The starting design is a 75-residue minibinder against a DUF4286 family protein from Alphaproteobacteria. All structures and outcomes below are computed rather than measured, and real binding may differ.

Target sequence: MKYARVINIELKSSQDLEIFYKKWEKWLPENMPKAVSRTLVRTSPNSTLMMAVYESEEIAESAREVVQKFFDLASEHMHDVVELHGEVMLD

Starting design: QAAGDFDVRNQSKAGNAAGISLATVERAIAAVREVLARPEILTPTEQQVLRAALPTLRRLRERVRRRERRQRRRS

Backbone model:
Amino acid sequence: MKYARVINIELKSSQDLEIFYKKWEKWLPENMPKAVSRTLVRTSPNSTLMMAVYESEEIAESAREVVQKFFDLASEHMHDVVELHGEVMLD
Amino acid sequence: QAAGDFDVRNQSKAGNAAGISLATVERAIAAVREVLARPEILTPTEQQVLRAALPTLRRLRERVRRRERRQRRRS
């Protein structure tokens, strides 16, 4: 069963979002497990929506640990986070 | 029945003790709607996932509204 994670992130400023993206761009290839898809969208000057689909919940949980480590390292730029996660049902 | 039910985690600095703010939930709903307005940047699975996220966020919004009502009564 594929597993999805959707994260809305509010950064402290547009400059903080730019720094956050640069750090994420370097972090991603060296640290994250493979995803079926991964998409980031800047939805306002200081907001971003991150979406990922993984092949299984087990892979998604290992990714969660790595993303949390990244959030800890980038926390000085971040204001708040809302995270949703769940199974992808067939349609 | 395309989409499963989602769980929510909150990491707001202000929210750890008091929970997520209504403004934070409203911004998340707006963000999801904005991305869904341009579905061509999404895979079909991502579209399905974001469409499923809206009802979860709306339920969270209602929970936050109820919490605010209870807090007013507590005083």

Residues belong to the binder unless marked as the target's. The binder lays a strand alongside a target strand, with Asp7, Arg9 and Gln11 forming backbone hydrogen bonds to target His85, Glu83 and Val81. Two helices cover the neighboring sheet, including the hydrophobic target residues Val6, Leu49, Met51 and Leu84. This design is the first reference, meaning the best design so far, from which each candidate is made.

## Candidate 1

Arg9Asp, Ile20Gly, Thr24His and Ala31Met replace a salt bridge to target Glu83 and contacts with target Val82, Asp80 and Thr43, respectively. The set is predicted to be strongly unfavorable. No reliable binding geometry emerges, so the loss cannot be traced to particular contacts.

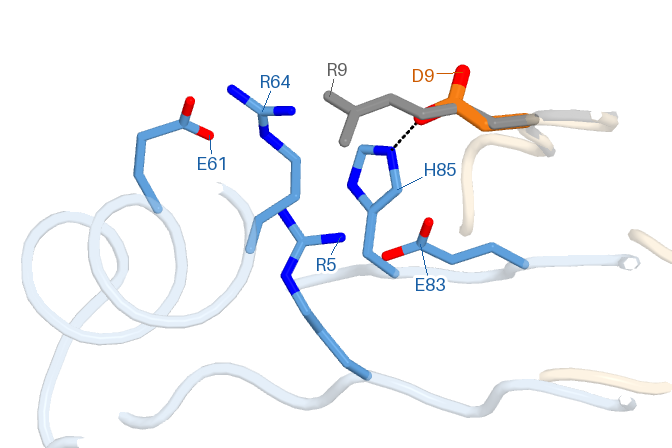
Arg9Asp near target Arg64, Glu83 and His85, with the old side chain gray, the new one orange and target residues blue. Only one of the repeated predictions is pictured each time, with dashes for its possible hydrogen bonds; the text follows the consensus of the predictions, so the two can differ.

## Candidate 2

Ala31Phe and Val49Met enlarge helix residues resting on target Thr43 and Ala4. Predicted binding is weaker than that of the reference. Both keep their partners, and Phe31 adds target Ser44 and Ser47, but Glu34 leaves target Thr43 and Gln48 loses its hydrogen bond to target Met89. The added bulk may disturb neighboring contacts.

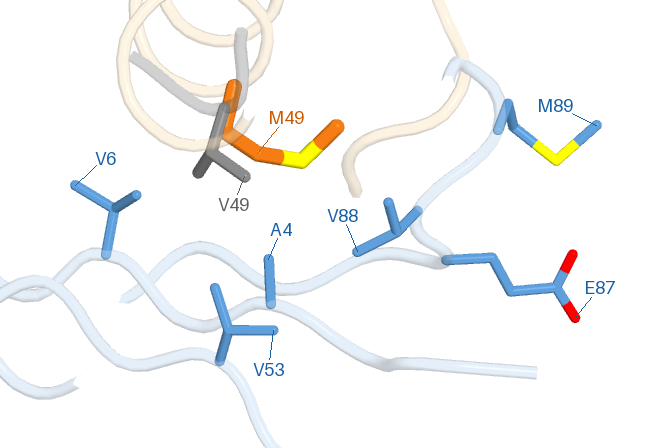
Val49Met beside target Ala4, Val6 and Val88.

## Candidate 3

Lys13Tyr alters a loop residue grazing target His79, and Ala53Val a second-helix residue just reaching target Leu84. Modelled recognition of the target improves, and this candidate becomes the reference. Tyr13 lies against target Ser75, Met78 and His79 and forms a backbone hydrogen bond with the last, while Val53 settles on target Leu84. Extended backbone pairing and fuller hydrophobic packing are both plausible causes.

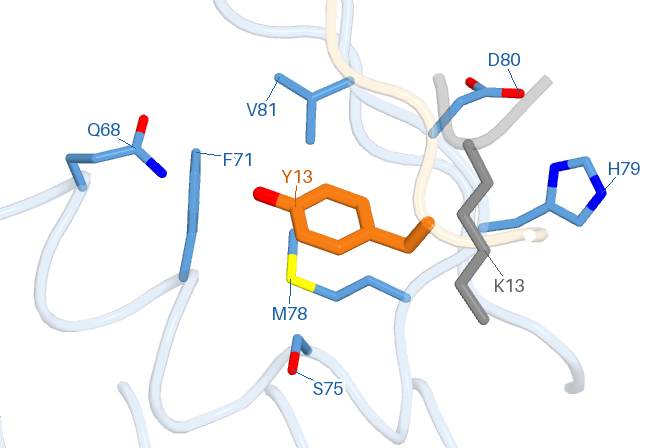
Lys13Tyr beside target Ser75, Met78 and His79.

## Candidate 4

Arg9Asp reverses a strand charge that pairs with target Glu83 but lies near target Arg5 and Arg64. Ser12Asn alters a marginal contact with target His79 and Asp80. The predicted effect is about neutral, and neither mutation is kept. Asp9 retains the backbone bond, and relief from the target's arginines may offset the lost salt bridge.

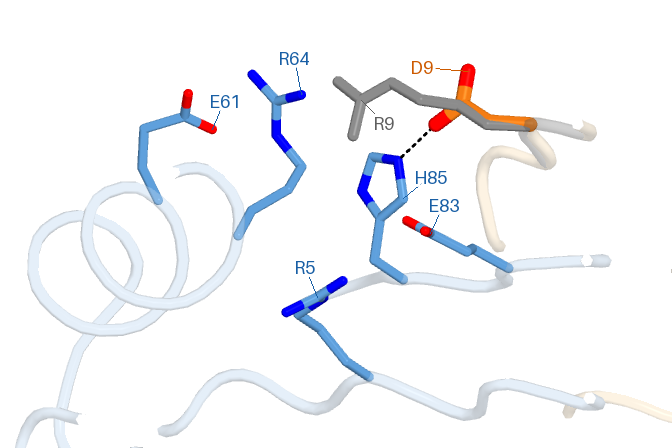
Arg9Asp among target Arg5, Arg64 and Glu83.

## Candidate 5

Gly4Leu, Phe6Glu, Asp7Asn and Thr45Ser are combined. Gly4 skims target Met89, Phe6 covers target Leu84 to Gly86, Asp7 pairs with target His85, and Thr45 meets target Val53 and Val88. The modelled complex is far less tight than the reference. Asn7 preserves the pairing and Leu4 reaches target His85 and Gly86, but Glu6 disengages and Ser45 nearly does. Lost nonpolar packing is a likely cause.

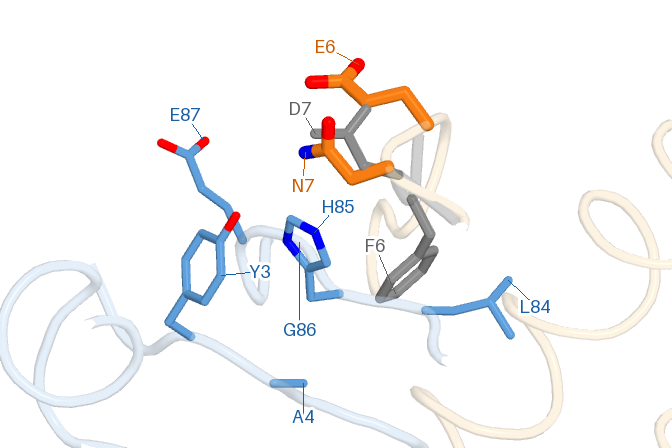
Asp7Asn and Phe6Glu near target Leu84, His85 and Gly86.

## Candidate 6

Arg9Asp and Gln11Arg change strand side chains bonded to target Glu83 and Gln68. Glu34Thr alters a contact with target Thr43, and Gln48Ala a faint one with the target's C-terminus. The binder is expected to grip about as firmly as the reference, which stands. The Arg9 salt bridge and the bond to target Gln68 vanish, but backbone pairing persists and may matter more.

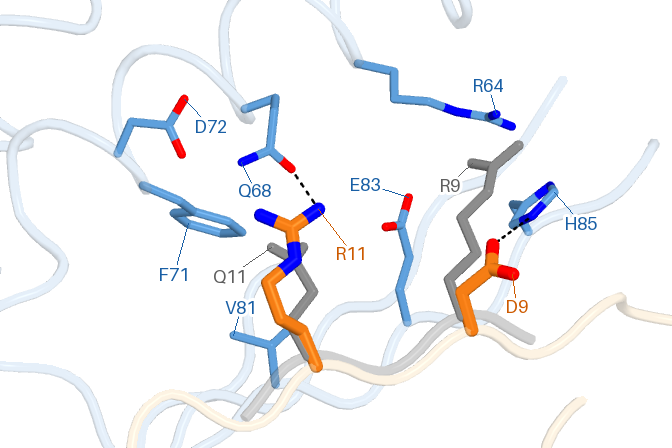
Arg9Asp and Gln11Arg near target Gln68, Val81 and Glu83.

## Candidate 7

Val32Glu and Leu50Met alter helix residues that share target Leu49, with Leu50 also covering target Val6 and Met51. The pair is computed to be unfavorable. Met50 keeps its partners, whereas Glu32 trades its packing for a hydrogen bond to target Asn8, and Val35 also leaves target Leu49. A carboxylate probably suits this hydrophobic patch poorly.

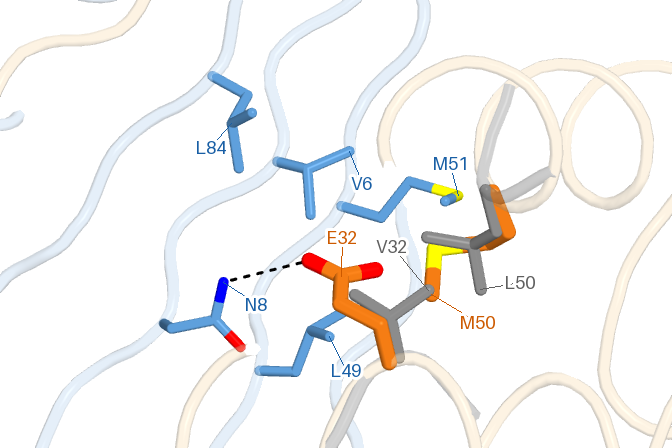
Leu50Met and Val32Glu near target Val6, Asn8, Leu49 and Met51.

## Candidate 8

Glu34Lys in the first helix and Ile41Leu in the following loop change residues touching target Thr43 and Val41. Predicted binding is on par with the reference, which is retained. Lys34 adds a hydrogen bond to the backbone of target Thr43, while Leu41 loses steady contact. The changes may cancel, or both may matter little.

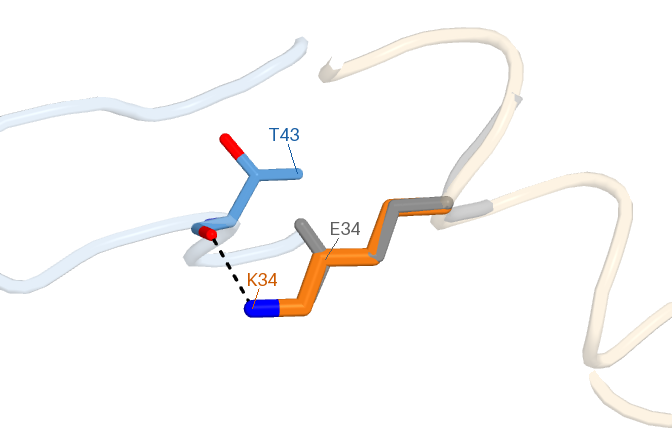
Glu34Lys beside target Thr43.

## Candidate 9

Glu46Ser shortens a second-helix side chain hydrogen bonded to target Ser37 and Thr39, and Gln48Val alters one brushing the target's C-terminus. Modelled recognition is poorer than in the reference. Ser46 makes neither bond, Val48 stays marginal, and Arg27 loses its salt bridge to target Asp80. Serine appears too short to bridge the two target hydroxyls.

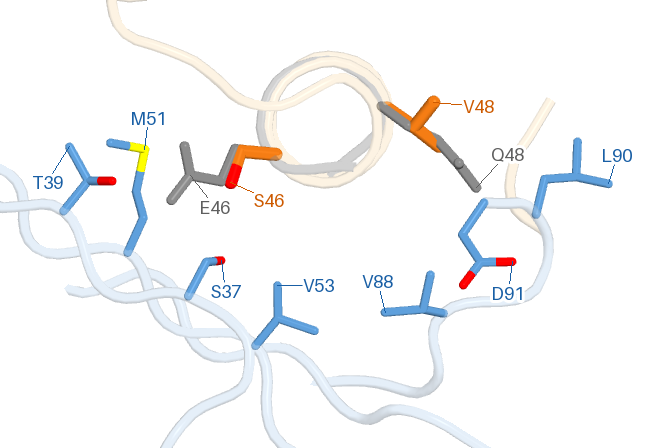
Glu46Ser and Gln48Val near target Ser37, Thr39 and Leu90.

## Candidate 10

Asp7Ser and Arg9Glu change the strand opposite target His85 and Glu83, Gly19Met alters a free loop position, and Thr24Ala replaces a hydrogen-bond partner of target Asp80. The computed effect is roughly neutral, leaving the reference in place. Backbone pairing survives although Glu9 faces a like charge, and Met19 stays off the target. The Thr24 bond seems dispensable, or is offset as Ala28 meets target Val82.

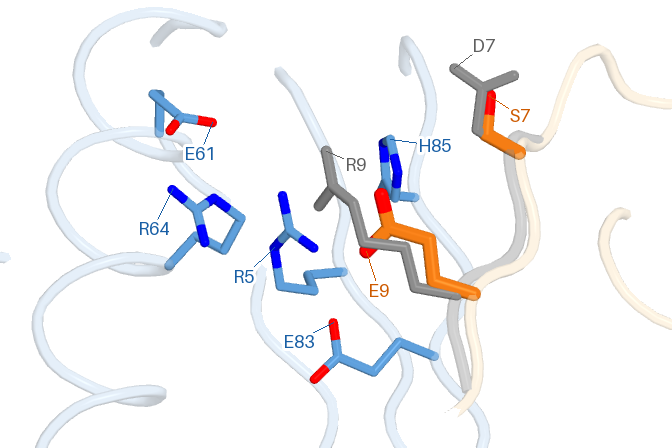
Arg9Glu and Asp7Ser near target Arg64, Glu83 and His85.

## Candidate 11

Phe6Gln and Leu42Tyr replace loop residues lying on target Leu84 to Gly86 and on target Met51, while Ser12Asn and Gln48Met alter peripheral contacts. The predicted complex is much less tight than the reference. The binder shifts, and the Arg9 backbone pairs with target His85 instead of target Glu83. Gln6 retains little contact and Tyr42 moves to target Thr39 and Val41, so losing either hydrophobic anchor may let the strand slip.

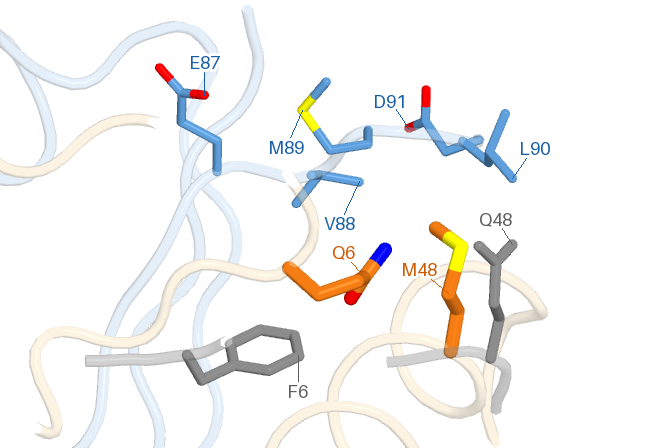
Phe6Gln and Gln48Met near target Glu87, Met89 and Leu90, with the old binder laid onto the new pose.

## Candidate 12

Ile20Phe and Leu50Trp introduce aromatic rings where Ile20 meets target Val82 and Leu50 meets target Val6, Leu49 and Met51. The binder is expected to grip far less firmly than the reference. It cannot be placed on the target with confidence, so crowding by the rings is only a conjecture.

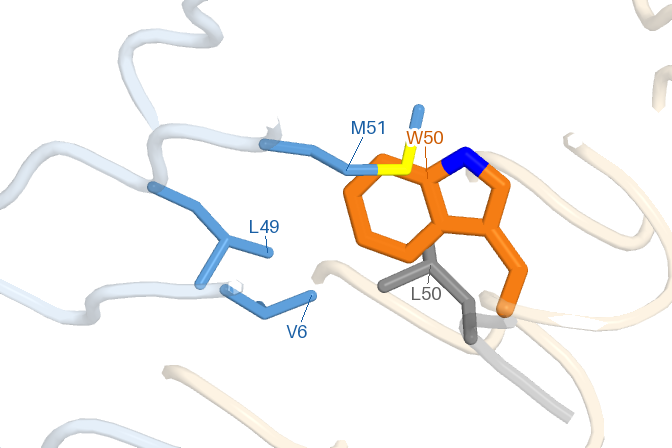
Leu50Trp with target Val6, Leu49 and Met51.

## Candidate 13

Asp7Ser, opposite target His85, joins the peripheral Ser12Asn and Gln48Ala, along with Thr56Met at a helix position resting on target Leu84. The set is predicted to be unfavorable. Ser7 maintains the pairing, but Met56 only grazes target Leu84. The other mutations have each appeared in neutral candidates, which points to Thr56Met without isolating it.

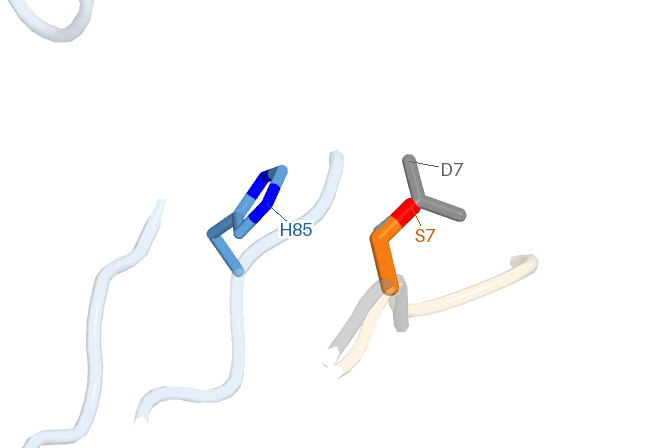
Asp7Ser beside target His85.

## Candidate 14

Phe6Leu and Ile41Gly shrink loop residues covering target Leu84 to Gly86 and target Val41. Computed binding is weaker than that of the reference. Leu6 holds only target His85, and Gly41 makes no lasting contact. Reduced coverage or a more flexible loop could be responsible.

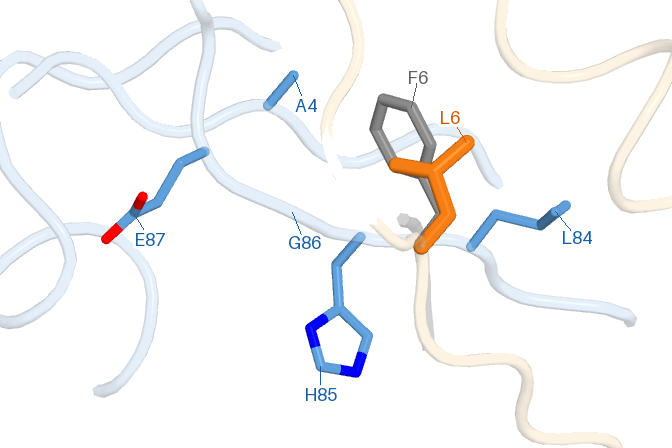
Phe6Leu near target Leu84, His85 and Gly86.

## Candidate 15

Gln1Ser and Pro44Gly change residues without stable target contacts, Asn10Tyr a strand residue skimming target Val81 and Val82, and Glu34Thr a neighbor of target Thr43. The predicted effect is favorable, and all four mutations enter the reference. Tyr10 rests against target Asp80, Thr34 keeps its partner, and Ser1 and Gly44 make little or no contact. The ring's added packing is a plausible cause, though its share is not isolated.

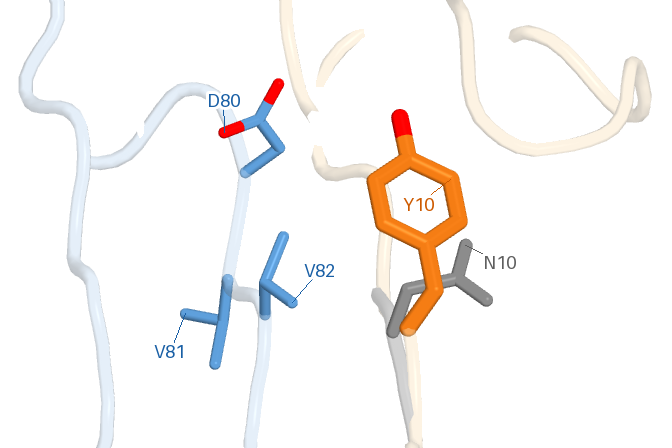
Asn10Tyr beside target Asp80, Val81 and Val82.

## Candidate 16

Tyr13Arg replaces the ring on target Ser75, Met78 and His79, and Ala14Leu enlarges a residue just reaching target His79. The modelled complex is about as tight as the reference, which stands. Arg13 keeps the backbone bond, lies along target Phe71, Met78 and His79, and forms a salt bridge with target Asp72, while Leu14 meets target His79. Arginine's long chain apparently substitutes for the ring.

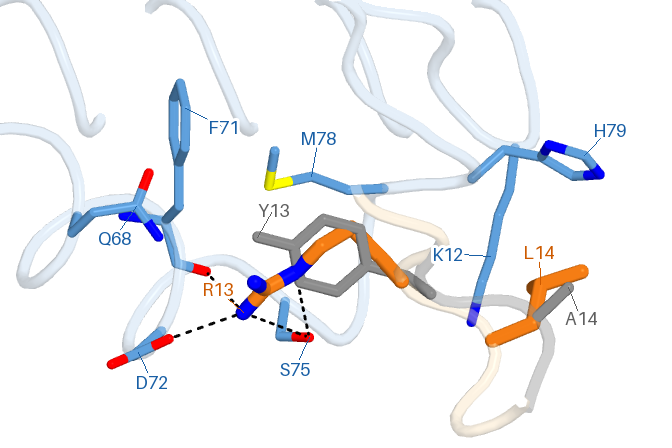
Tyr13Arg and Ala14Leu near target Phe71, Asp72, Met78 and His79.

## Candidate 17

Tyr13Ile changes the same loop contact. It comes with Leu42Arg, Leu50Phe and Leu57Gln, replacing leucines on target Met51, the patch around target Leu49, and target Leu84. Predicted recognition is poorer than in the reference. Phe50 and Gln57 keep their partners, but Arg42 disengages, Ile13 stops packing against target His79, and Val32 leaves target Leu49. Thinner hydrophobic coverage may explain the decline.

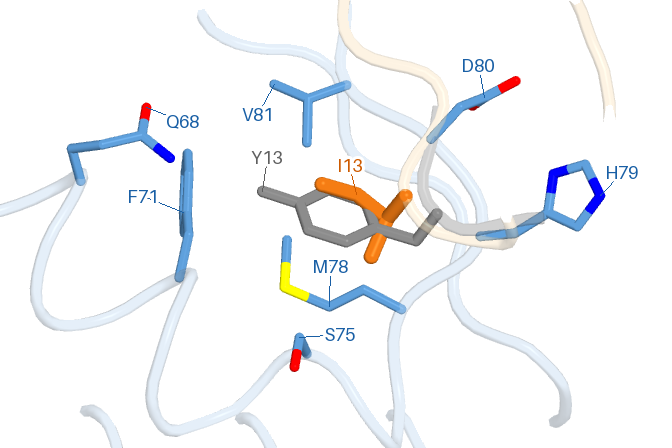
Tyr13Ile near target Ser75, Met78 and His79.

## Candidate 18

Asp7His, Ala28Ile, Ala31Ser and Leu42Ile alter residues touching target His85, Asn8, Thr43 and Met51, respectively. The binder is expected to grip about as firmly as the reference and does not replace it. Each position keeps its partner, Ile28 adds target Val82, and Ser31 hydrogen bonds to target Thr43. Contacts lost by Val32 and Thr34 may balance these gains.

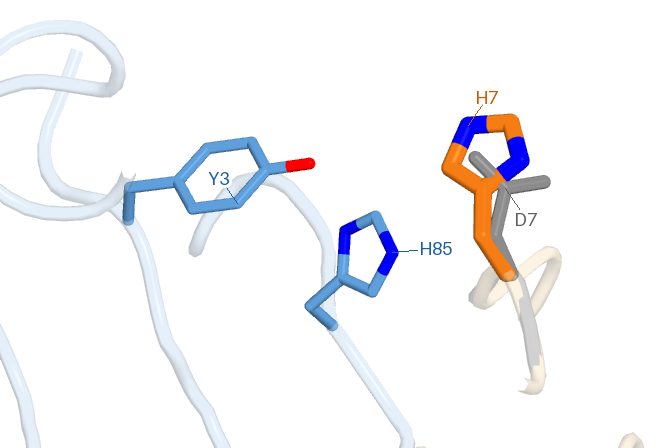
Asp7His beside target Tyr3 and His85.

## Final design and target preferences

The best design overall is candidate 15, which carries Gln1Ser, Asn10Tyr, Lys13Tyr, Glu34Thr, Pro44Gly and Ala53Val. It is predicted to bind far better than the start, with a confidently modelled interface.

Final design: SAAGDFDVRYQSYAGNAAGISLATVERAIAAVRTVLARPEILTGTEQQVLRAVLPTLRRLRERVRRRERRQRRRS

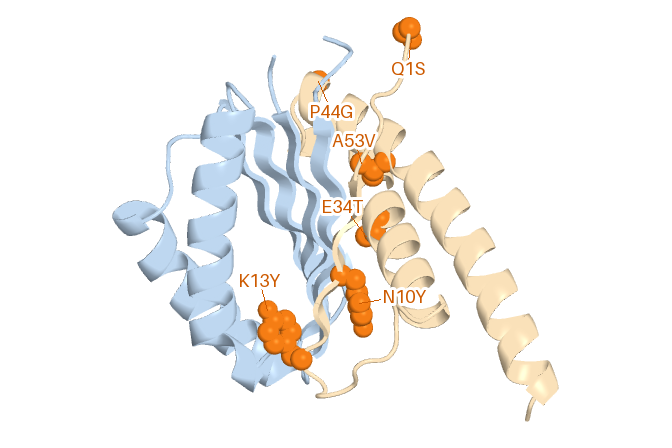
The final complex, with the target pale blue, the binder pale orange and side chains that differ from the start as orange spheres.

The predictions favor a binder whose backbone at positions 7, 9, 11 and 13 pairs with target His85, Glu83, Val81 and His79. Side chains at 7, 9 and 11 can vary, even in charge. Large side chains appear useful around them: phenylalanine at 6, tyrosine at 10, and tyrosine or arginine at 13.

Over the sheet, the predictions favor medium-sized aliphatic residues. Val32, Val35, Leu42 and Leu50 cover the patch formed by target Val6, Leu49 and Met51, while Val8, Val53 and Leu57 join Thr56 around target Leu84. Among polar contacts, Glu46 reaches target Ser37 and Thr39, and Arg27, which is never varied, pairs with target Glu10 and Asp80.

The changes to avoid, all inferred from combined mutations, are removing the ring at 6, placing charge at 32 or 42, shortening Glu46, and putting bulky aromatics at 31, 42 or 50.